# Interface edits in a minibinder against an RNA 2',3'-cyclic phosphodiesterase

The starting design is a 68-residue minibinder that sets its strands against helices and an adjoining loop of its target, the RNA 2',3'-cyclic phosphodiesterase of an Acidobacteriota bacterium.

Target sequence: MRLFTAVELEQEARAALGMLQRSYARSGAVRMTPPESLHLTLRFFGEWPEQRLPELIAALDAIPAGPALRLQPLGLRFLPTPASPRVFILLLEARPELLQLQRAIEEQARSLGMEPERRVFLPHITLGRVRDVRQAVRLAEALREAEAPALEAIDATNFALIQSTLGPQGAVYRTLRRWDLTPPA

Starting design: SIEDLVDEMDKVFEEYKNDLDKVRKKFEELAEKFGYEIVYYYQSEGRKIVIIVLRDKKTGKKYQFFFV

A model of the two together, with the target as the first chain:
């Protein structure tokens, strides 16, 4: 089973980002992810043996409920670089509560025998994948020059374990389990 | 609705995109008509693009749009 943990987005946030995606699709640079598939990835588990699924769920169950998250956008970016763009993202602020959740999940992944994640955690929502590099470079330059104000924060109250399968139209996601975060007072 | 406003903005941009100053004036008229405030506006004649942020005066919600 191909598995990862992520913060799921509520319908209002998916609709707002969907509108943003349709607008930026005018550039011709990006094949946009379906809005219903938008998420913030916390940790990939990769190909996971189905017989070990209960062990993974038990490890994630052991994480104490942390606070609800406020996902603060920093802007629209291209990864890995604006000069060699492959992925169009909404970059998110690395707030302490989000980093604490990600570290707790990483600790559980290591307890299950996974190698430590070597890459620095860069919080983001993938909006789409580049399909025209020349147009993506032009868009990246325009975004840098414009310096548009930050978009509104997105509130999140859970994280999930998600199965990914490859379908004819790209990745298809199934939520296996959710964990609630502690609502603010 | 914001969707109706953006549909009208699409028509304006397609018609007047060779004169982005005229596009801006038309966008200002449309935003006022639909009850929105322009809180950010960027244009590049060289790139033939507009980036705009609109705020719904009733709800305070903000929307960002890109035109090319």
């Amino acid at each position: 089973m191909r598995l990862f943990t992520a913060v799921e987005l509520e319908q209002e946030a998916r609709a707002a980002l969907g509108m943003l995606q349709r607008s930026y699709a005018r550039s011709g640079a990006v094949r946009m992810t379906p809005p219903e598939s938008l998420h913030l990835t916390l940790r990939f588990f990769g190909e996971w043996p189905e017989q070990r699924l209960p062990e993974l769920i038990a490890a994630l169950d052991a994480i104490p409920a942390g606070p609800a998250l406020r996902l603060q956008p920093l802007g629209l970016r291209f990864l890995p670089t604006p000069a060699s763009p492959r992925v169009f993202i909404l970059l998110l602020e690395a707030r302490p509560e989000l980093l604490q959740l990600q570290r707790a999940i990483e600790e559980q992944a290591r307890s299950l025998g996974m190698e430590p994640e070597r890459r620095v955690f860069l919080p983001h929502i993938t909006l789409g994948r580049v399909r025209d590099v020349r147009q993506a470079v032009r868009l990246a330059e325009a975004l840098r020059e414009a310096e548009a104000p930050a978009l509104e924060a997105i509130d999140a109250t859970n994280f999930a374990l998600i199965q990914s399968t490859l379908g004819p139209q790209g990745a298809v996601y199934r939520t296996l389990r959710r964990w609630d975060l502690t609502p603010p007072a | 609705s914001i969707e109706d406003l953006v549909d009208e903005m699409d028509k304006v941009f397609e018609e007047y995109k060779n004169d982005l100053d005229k596009v801006r004036k038309k966008f200002e008229e449309l935003a006022e008509k639909f009850g929105y405030e322009i809180v950010y506006y960027y244009q590049s004649e060289g790139r033939k693009i507009v980036i705009i942020v609109l705020r719904d005066k009733k709800t305070g919600k903000k929307y960002q749009f890109f035109f090319v």

The binder's third strand runs along target Met19, Leu20, Ser23, Tyr24 and Arg26, making both side-chain contacts and backbone hydrogen bonds. Its first strand covers the target from Glu145 to Pro149, and Asp10 in its first helix forms a salt bridge with target Arg26. All structures and binding changes here are computed predictions, not measurements. Each candidate derives from, and is compared with, the best design so far, called the baseline.

## 1. Positions 51 and 66

The first candidate changes binder isoleucine 51 to asparagine and phenylalanine 66 to lysine. Ile51 grazes target Tyr24, Leu143 and Ala146, while Phe66 rests against Tyr24, Ser27 and Leu139. The modelled interface deteriorates sharply, and the binder cannot be placed reliably. Both edits bring polar groups to a largely nonpolar surface, so either could be responsible.

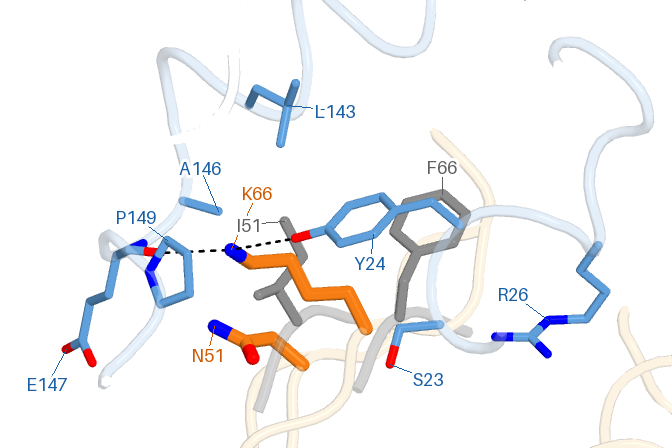
Phenylalanine 66 to lysine and isoleucine 51 to asparagine, with old side chains gray, new ones orange, and target residues including Tyr24 and Leu143 blue. Each close-up shows one of several predicted models, with close polar atoms joined by dashes; the text goes by what most predictions agree on, which may be fewer bonds.

## 2. Positions 12 and 64

The edits are valine 12 to isoleucine and glutamine 64 to lysine. Val12 has no consistent target contact, whereas Gln64 lies against target Leu20, Tyr24 and Leu151 and hydrogen-bonds to Tyr24. Predicted binding is much weaker, with no dependable docking. A charge among the leucines is a plausible cause, though the edits are not separated.

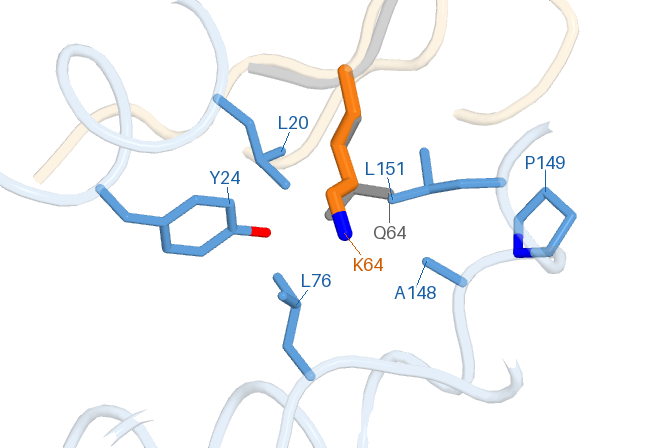
Glutamine 64 to lysine, overlaid on the baseline pose near target Leu20, Tyr24 and Leu151.

## 3. Position 53

Changing valine 53 to tyrosine alters a second-strand contact with target Pro149. The candidate underperforms badly in silico, and its placement is uncertain. The ring may be too large for the space beside the proline.

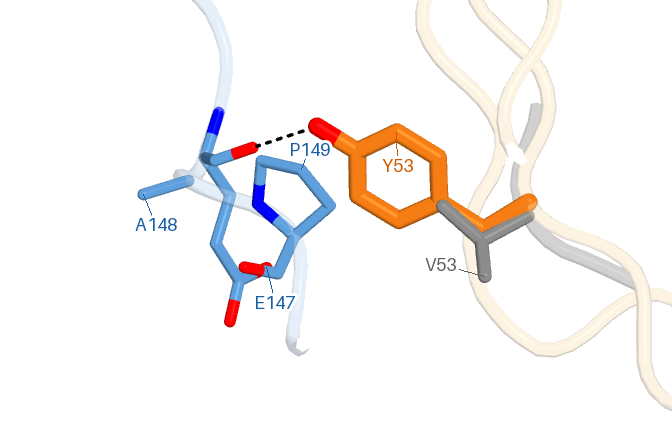
Valine 53 to tyrosine beside target Glu147, Ala148 and Pro149.

## 4. Position 66

This candidate changes phenylalanine 66 to leucine. The ring touches target Tyr24, Ser27 and Leu139, and the residue makes backbone hydrogen bonds to Ser23 and Arg26. The modelled interface improves, and Leu66 enters the baseline.

Leucine keeps all these contacts except Ser27. Elsewhere, binder Tyr42 reaches target Ala142, and binder Arg47 settles against target Arg138 with a backbone hydrogen bond. A smaller nonpolar side chain may let the sheet sit closer.

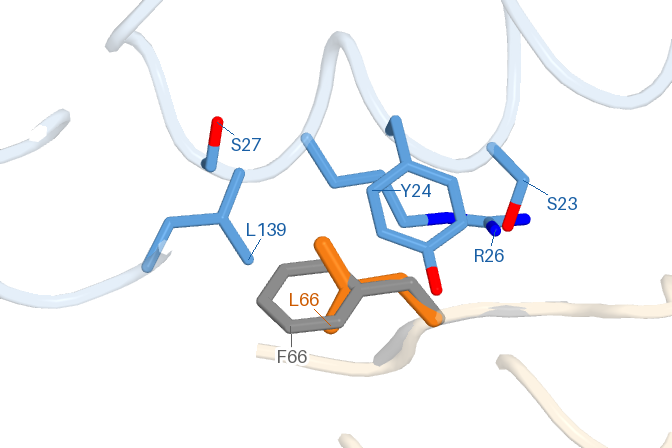
Phenylalanine 66 to leucine among target Tyr24, Ser27 and Leu139.

## 5. Position 47

The edit is arginine 47 to leucine. This loop residue contacts target Arg138 and forms salt bridges with Glu141 and Glu145. The change is predicted to be strongly deleterious. Leucine touches Arg138, Glu141 and Ala142, but these contacts apparently cannot replace the lost salt bridges and backbone hydrogen bond.

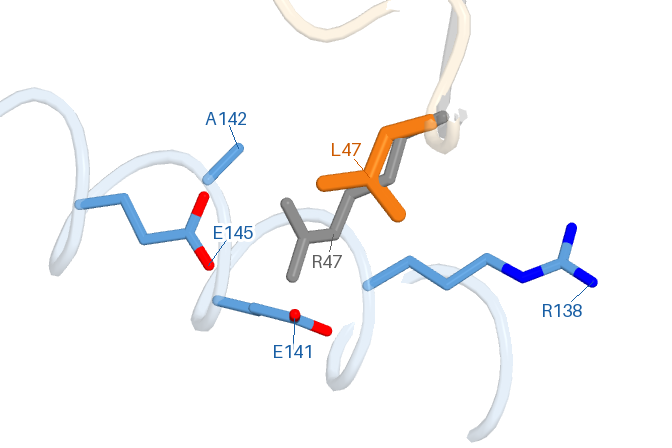
Arginine 47 to leucine facing target Arg138, Glu141 and Glu145.

## 6. Position 68

Changing valine 68 to threonine alters the binder's last residue, which leans on target Arg26 and Ser27. The candidate is predicted to bind more tightly, so Thr68 is carried forward.

Threonine keeps both contacts and adds a hydrogen bond to target Arg138, probably helping by offering a hydroxyl in a valine-like shape. Binder Phe67 also regains contact with target Arg26, while binder Leu66 loses target Leu139.

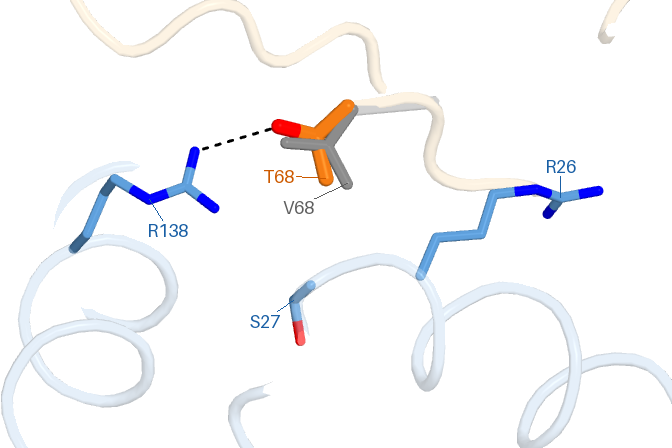
Valine 68 to threonine with target Arg26, Ser27 and Arg138.

## 7. Positions 47 and 53

Arginine 47 to valine is combined with valine 53 to arginine. Arg47 pairs with target Glu141 and Glu145, and Val53 meets Pro149. Predicted binding is far weaker, and no trustworthy arrangement emerges. Removing the salt bridges, crowding the proline with a long charged side chain, or both could explain this.

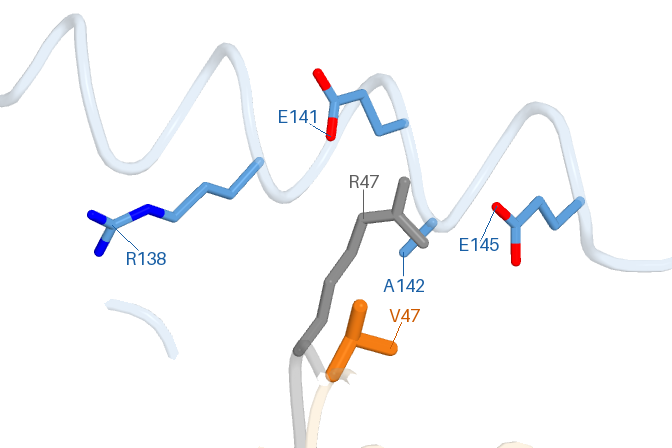
Arginine 47 to valine near target Arg138, Glu141 and Glu145.

## 8. Positions 47 and 66

Here the edits are arginine 47 to alanine and leucine 66 to phenylalanine. Arg47 bridges the two target glutamates, while Leu66 sits against target Tyr24. The modelled interface deteriorates greatly.

Ala47 keeps only the backbone hydrogen bond to target Arg138, and Phe66 adds contacts with Ser27 and Leu139. Binder Tyr42, Ile49 and Val53 lose target Ala142, Arg138 and Pro149, respectively, suggesting that the pair of edits loosens the sheet's fit.

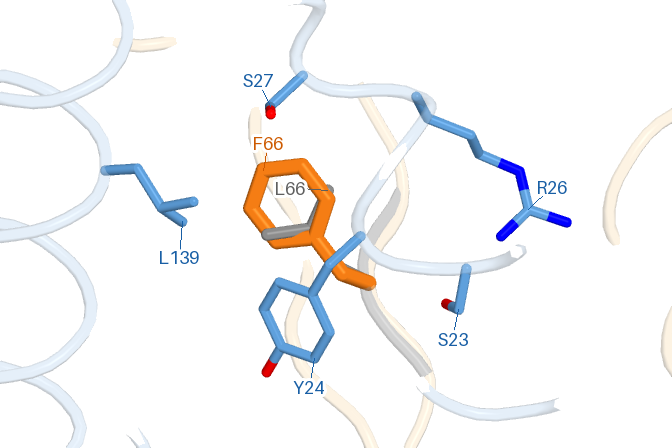
Leucine 66 to phenylalanine beside target Tyr24, Ser27 and Leu139.

## 9. Position 66

Leucine 66 to phenylalanine now appears alone, at the contact with target Tyr24. The candidate is predicted to bind more weakly. The ring adds contacts with target Arg26, Ser27 and Leu139, yet binder Tyr42 loses target Ala142, and binder Arg47 and Ile49 no longer nestle against target Arg138. Its bulk may prop the surfaces apart. The larger decline in candidate 8 suggests that Ala47 carries an additional cost.

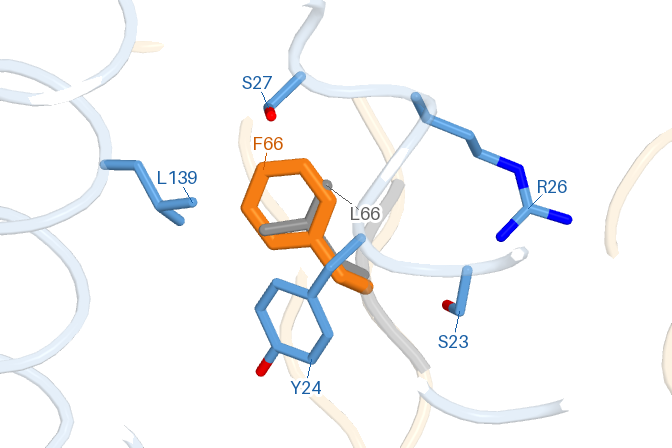
Leucine 66 to phenylalanine with target Tyr24, Arg26, Ser27 and Leu139.

## 10. Positions 40 and 62

This candidate changes tyrosine 40 to glutamate and lysine 62 to arginine. Tyr40 covers target Ala146, Ala148 and Pro149 and hydrogen-bonds to the Ala146 backbone; Lys62 makes a backbone hydrogen bond to target Glu152. Together the edits are predicted to be highly deleterious.

Glu40 only brushes Ala148, Arg62 only skims target Ala150, and binder Gln64 loses target Leu151. A carboxylate probably suits this nonpolar patch poorly, although Arg62 may contribute.

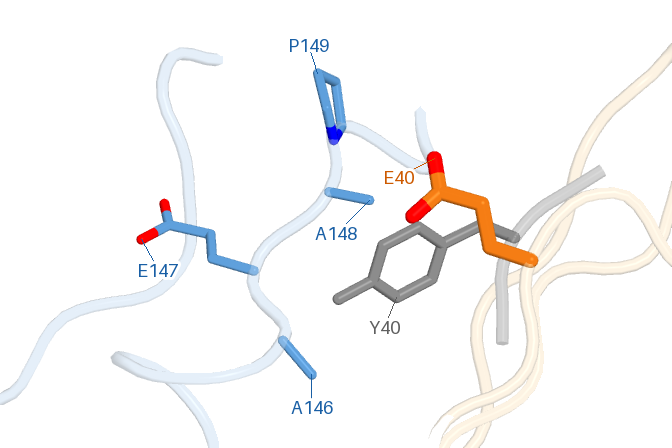
Tyrosine 40 to glutamate near target Ala146, Ala148 and Pro149.

## 11. Position 65

Phenylalanine 65 to valine replaces a ring lying on target Met19 and Ser23. The candidate underperforms in silico. Valine makes only marginal contact with Ser23 and Arg26, and binder Phe67 loses target Arg26. The shorter side chain seems unable to reach Met19.

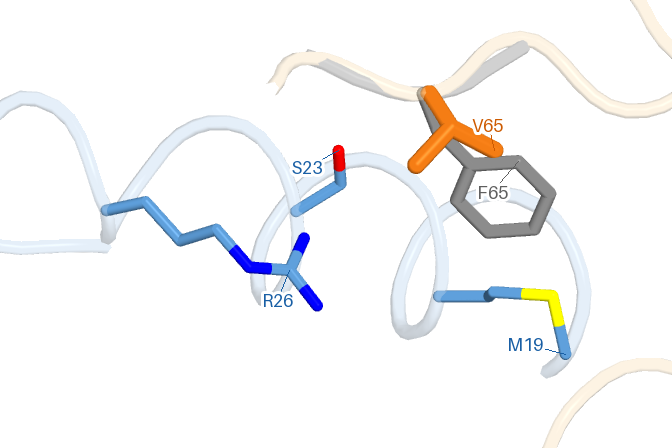
Phenylalanine 65 to valine with target Met19, Ser23 and Arg26.

## 12. Position 64

The edit is glutamine 64 to isoleucine. Gln64 touches target Leu20 and Leu151 and hydrogen-bonds to Tyr24. Predicted binding is much weaker, and the binder's position becomes uncertain. The site may need a hydrogen-bonding partner for Tyr24, or may not accommodate isoleucine's branching.

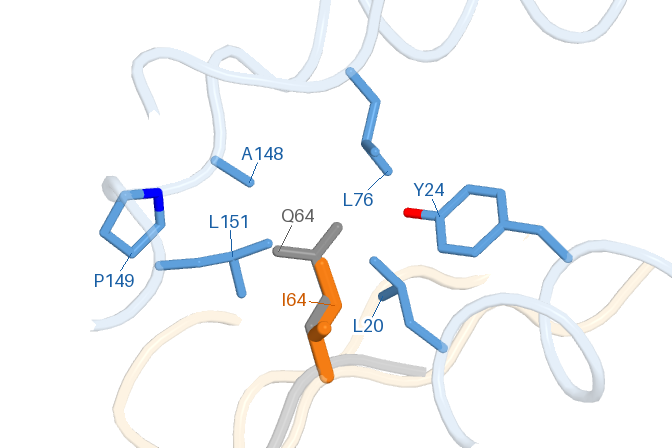
Glutamine 64 to isoleucine, overlaid on the baseline pose near target Leu20, Tyr24 and Leu151.

## 13. Positions 40 and 64

Tyrosine 40 to phenylalanine accompanies glutamine 64 to asparagine. Tyr40 hydrogen-bonds to target Ala146 beside Pro149, and Gln64 to target Tyr24 beside Leu20 and Leu151. The candidate outperforms the baseline in silico, and both edits are kept.

Phe40 loses the hydrogen bond but covers Ala146 through Pro149, now including Glu147. Asn64 preserves glutamine's interactions and also lies against Tyr24. Binder Ile51 gains target Ala142, and binder Leu66 gains target Ser27. Slightly smaller side chains may permit a closer fit, but neither edit can be credited alone.

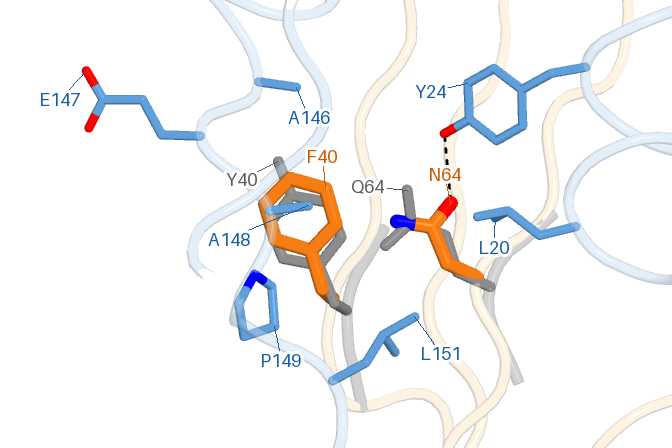
Glutamine 64 to asparagine and tyrosine 40 to phenylalanine, with target Leu20, Tyr24, Ala146 and Pro149.

## 14. Position 48

Lysine 48 to arginine changes a residue that scarcely reaches target Arg138. The edit is predicted to be roughly neutral and is not retained. Arginine's contact is similarly faint, consistent with a peripheral position.

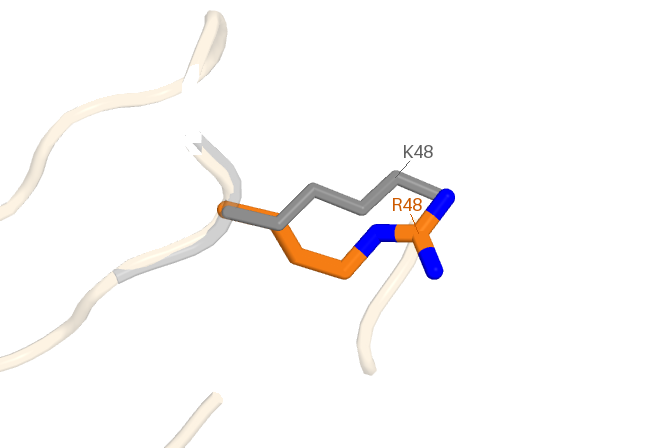
Lysine 48 to arginine, with no target residue near enough to show.

## 15. Position 66

Leucine 66 to histidine alters the contact with target Tyr24 and Ser27. The modelled interface deteriorates severely, leaving no reliable placement. A polar ring probably fits poorly where leucine offers a compact nonpolar surface.

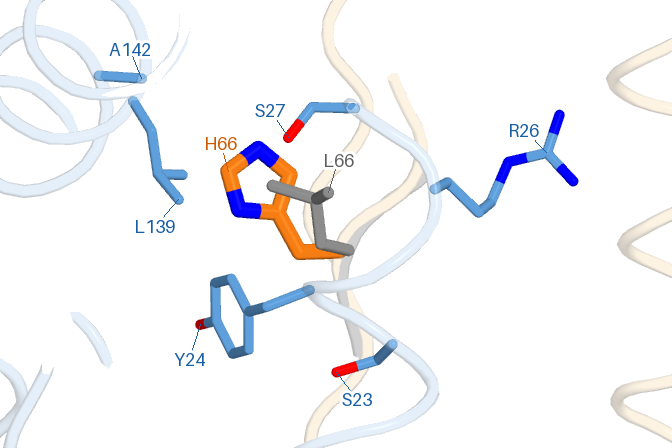
Leucine 66 to histidine among target Tyr24, Ser27 and Leu139.

## 16. Position 67

Phenylalanine 67 to leucine replaces a ring resting on target Arg26. The candidate is predicted to bind far more weakly, and its docking is unresolved. An aromatic face may favor the arginine's charged group, though this contact alone hardly explains so large an effect.

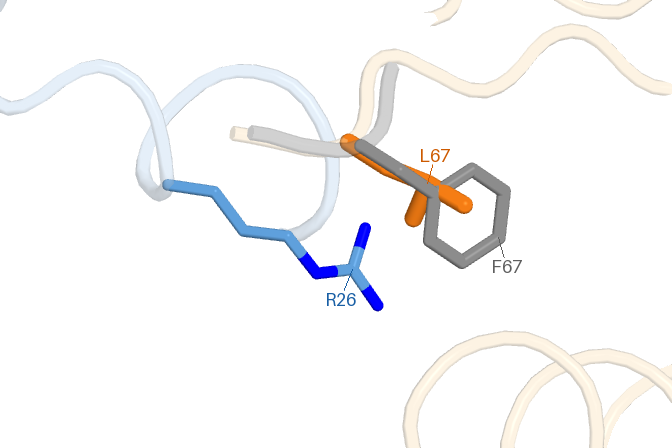
Phenylalanine 67 to leucine, overlaid on the baseline pose beside target Arg26.

## The resulting design

The best design is candidate 13, which carries Phe40, Asn64, Leu66 and Thr68. Its interface is confidently modelled, and its predicted binding is far stronger than the starting design's.

Final sequence: SIEDLVDEMDKVFEEYKNDLDKVRKKFEELAEKFGYEIVFYYQSEGRKIVIIVLRDKKTGKKYNFLFT

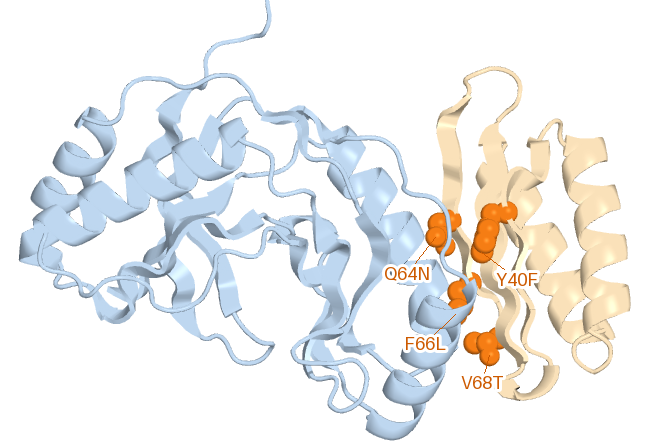
The final complex, with the target pale blue, the binder pale orange and the changed side chains as orange spheres.

## What the predictions favor

Along the binder's third strand, the predictions favor a neutral amide at 64 to hydrogen-bond with target Tyr24, and phenylalanines at 65 and 67 against target Met19 and Arg26. Position 66 does best with leucine, even though phenylalanine touches more of the target locally. Just beyond the strand, threonine at 68 supplies a hydrogen bond to target Arg138.

Across the rest of the interface, they favor arginine at 47 opposite target Glu141 and Glu145, and compact valine at 53 beside target Pro149. An aromatic ring at 40 also appears to suit the target loop without needing a hydroxyl, though that evidence comes from paired edits.

The changes to avoid are removing the charge at 47, adding bulk at 53, replacing the amide at 64, shrinking the rings at 65 or 67, and placing a polar or aromatic side chain at 66.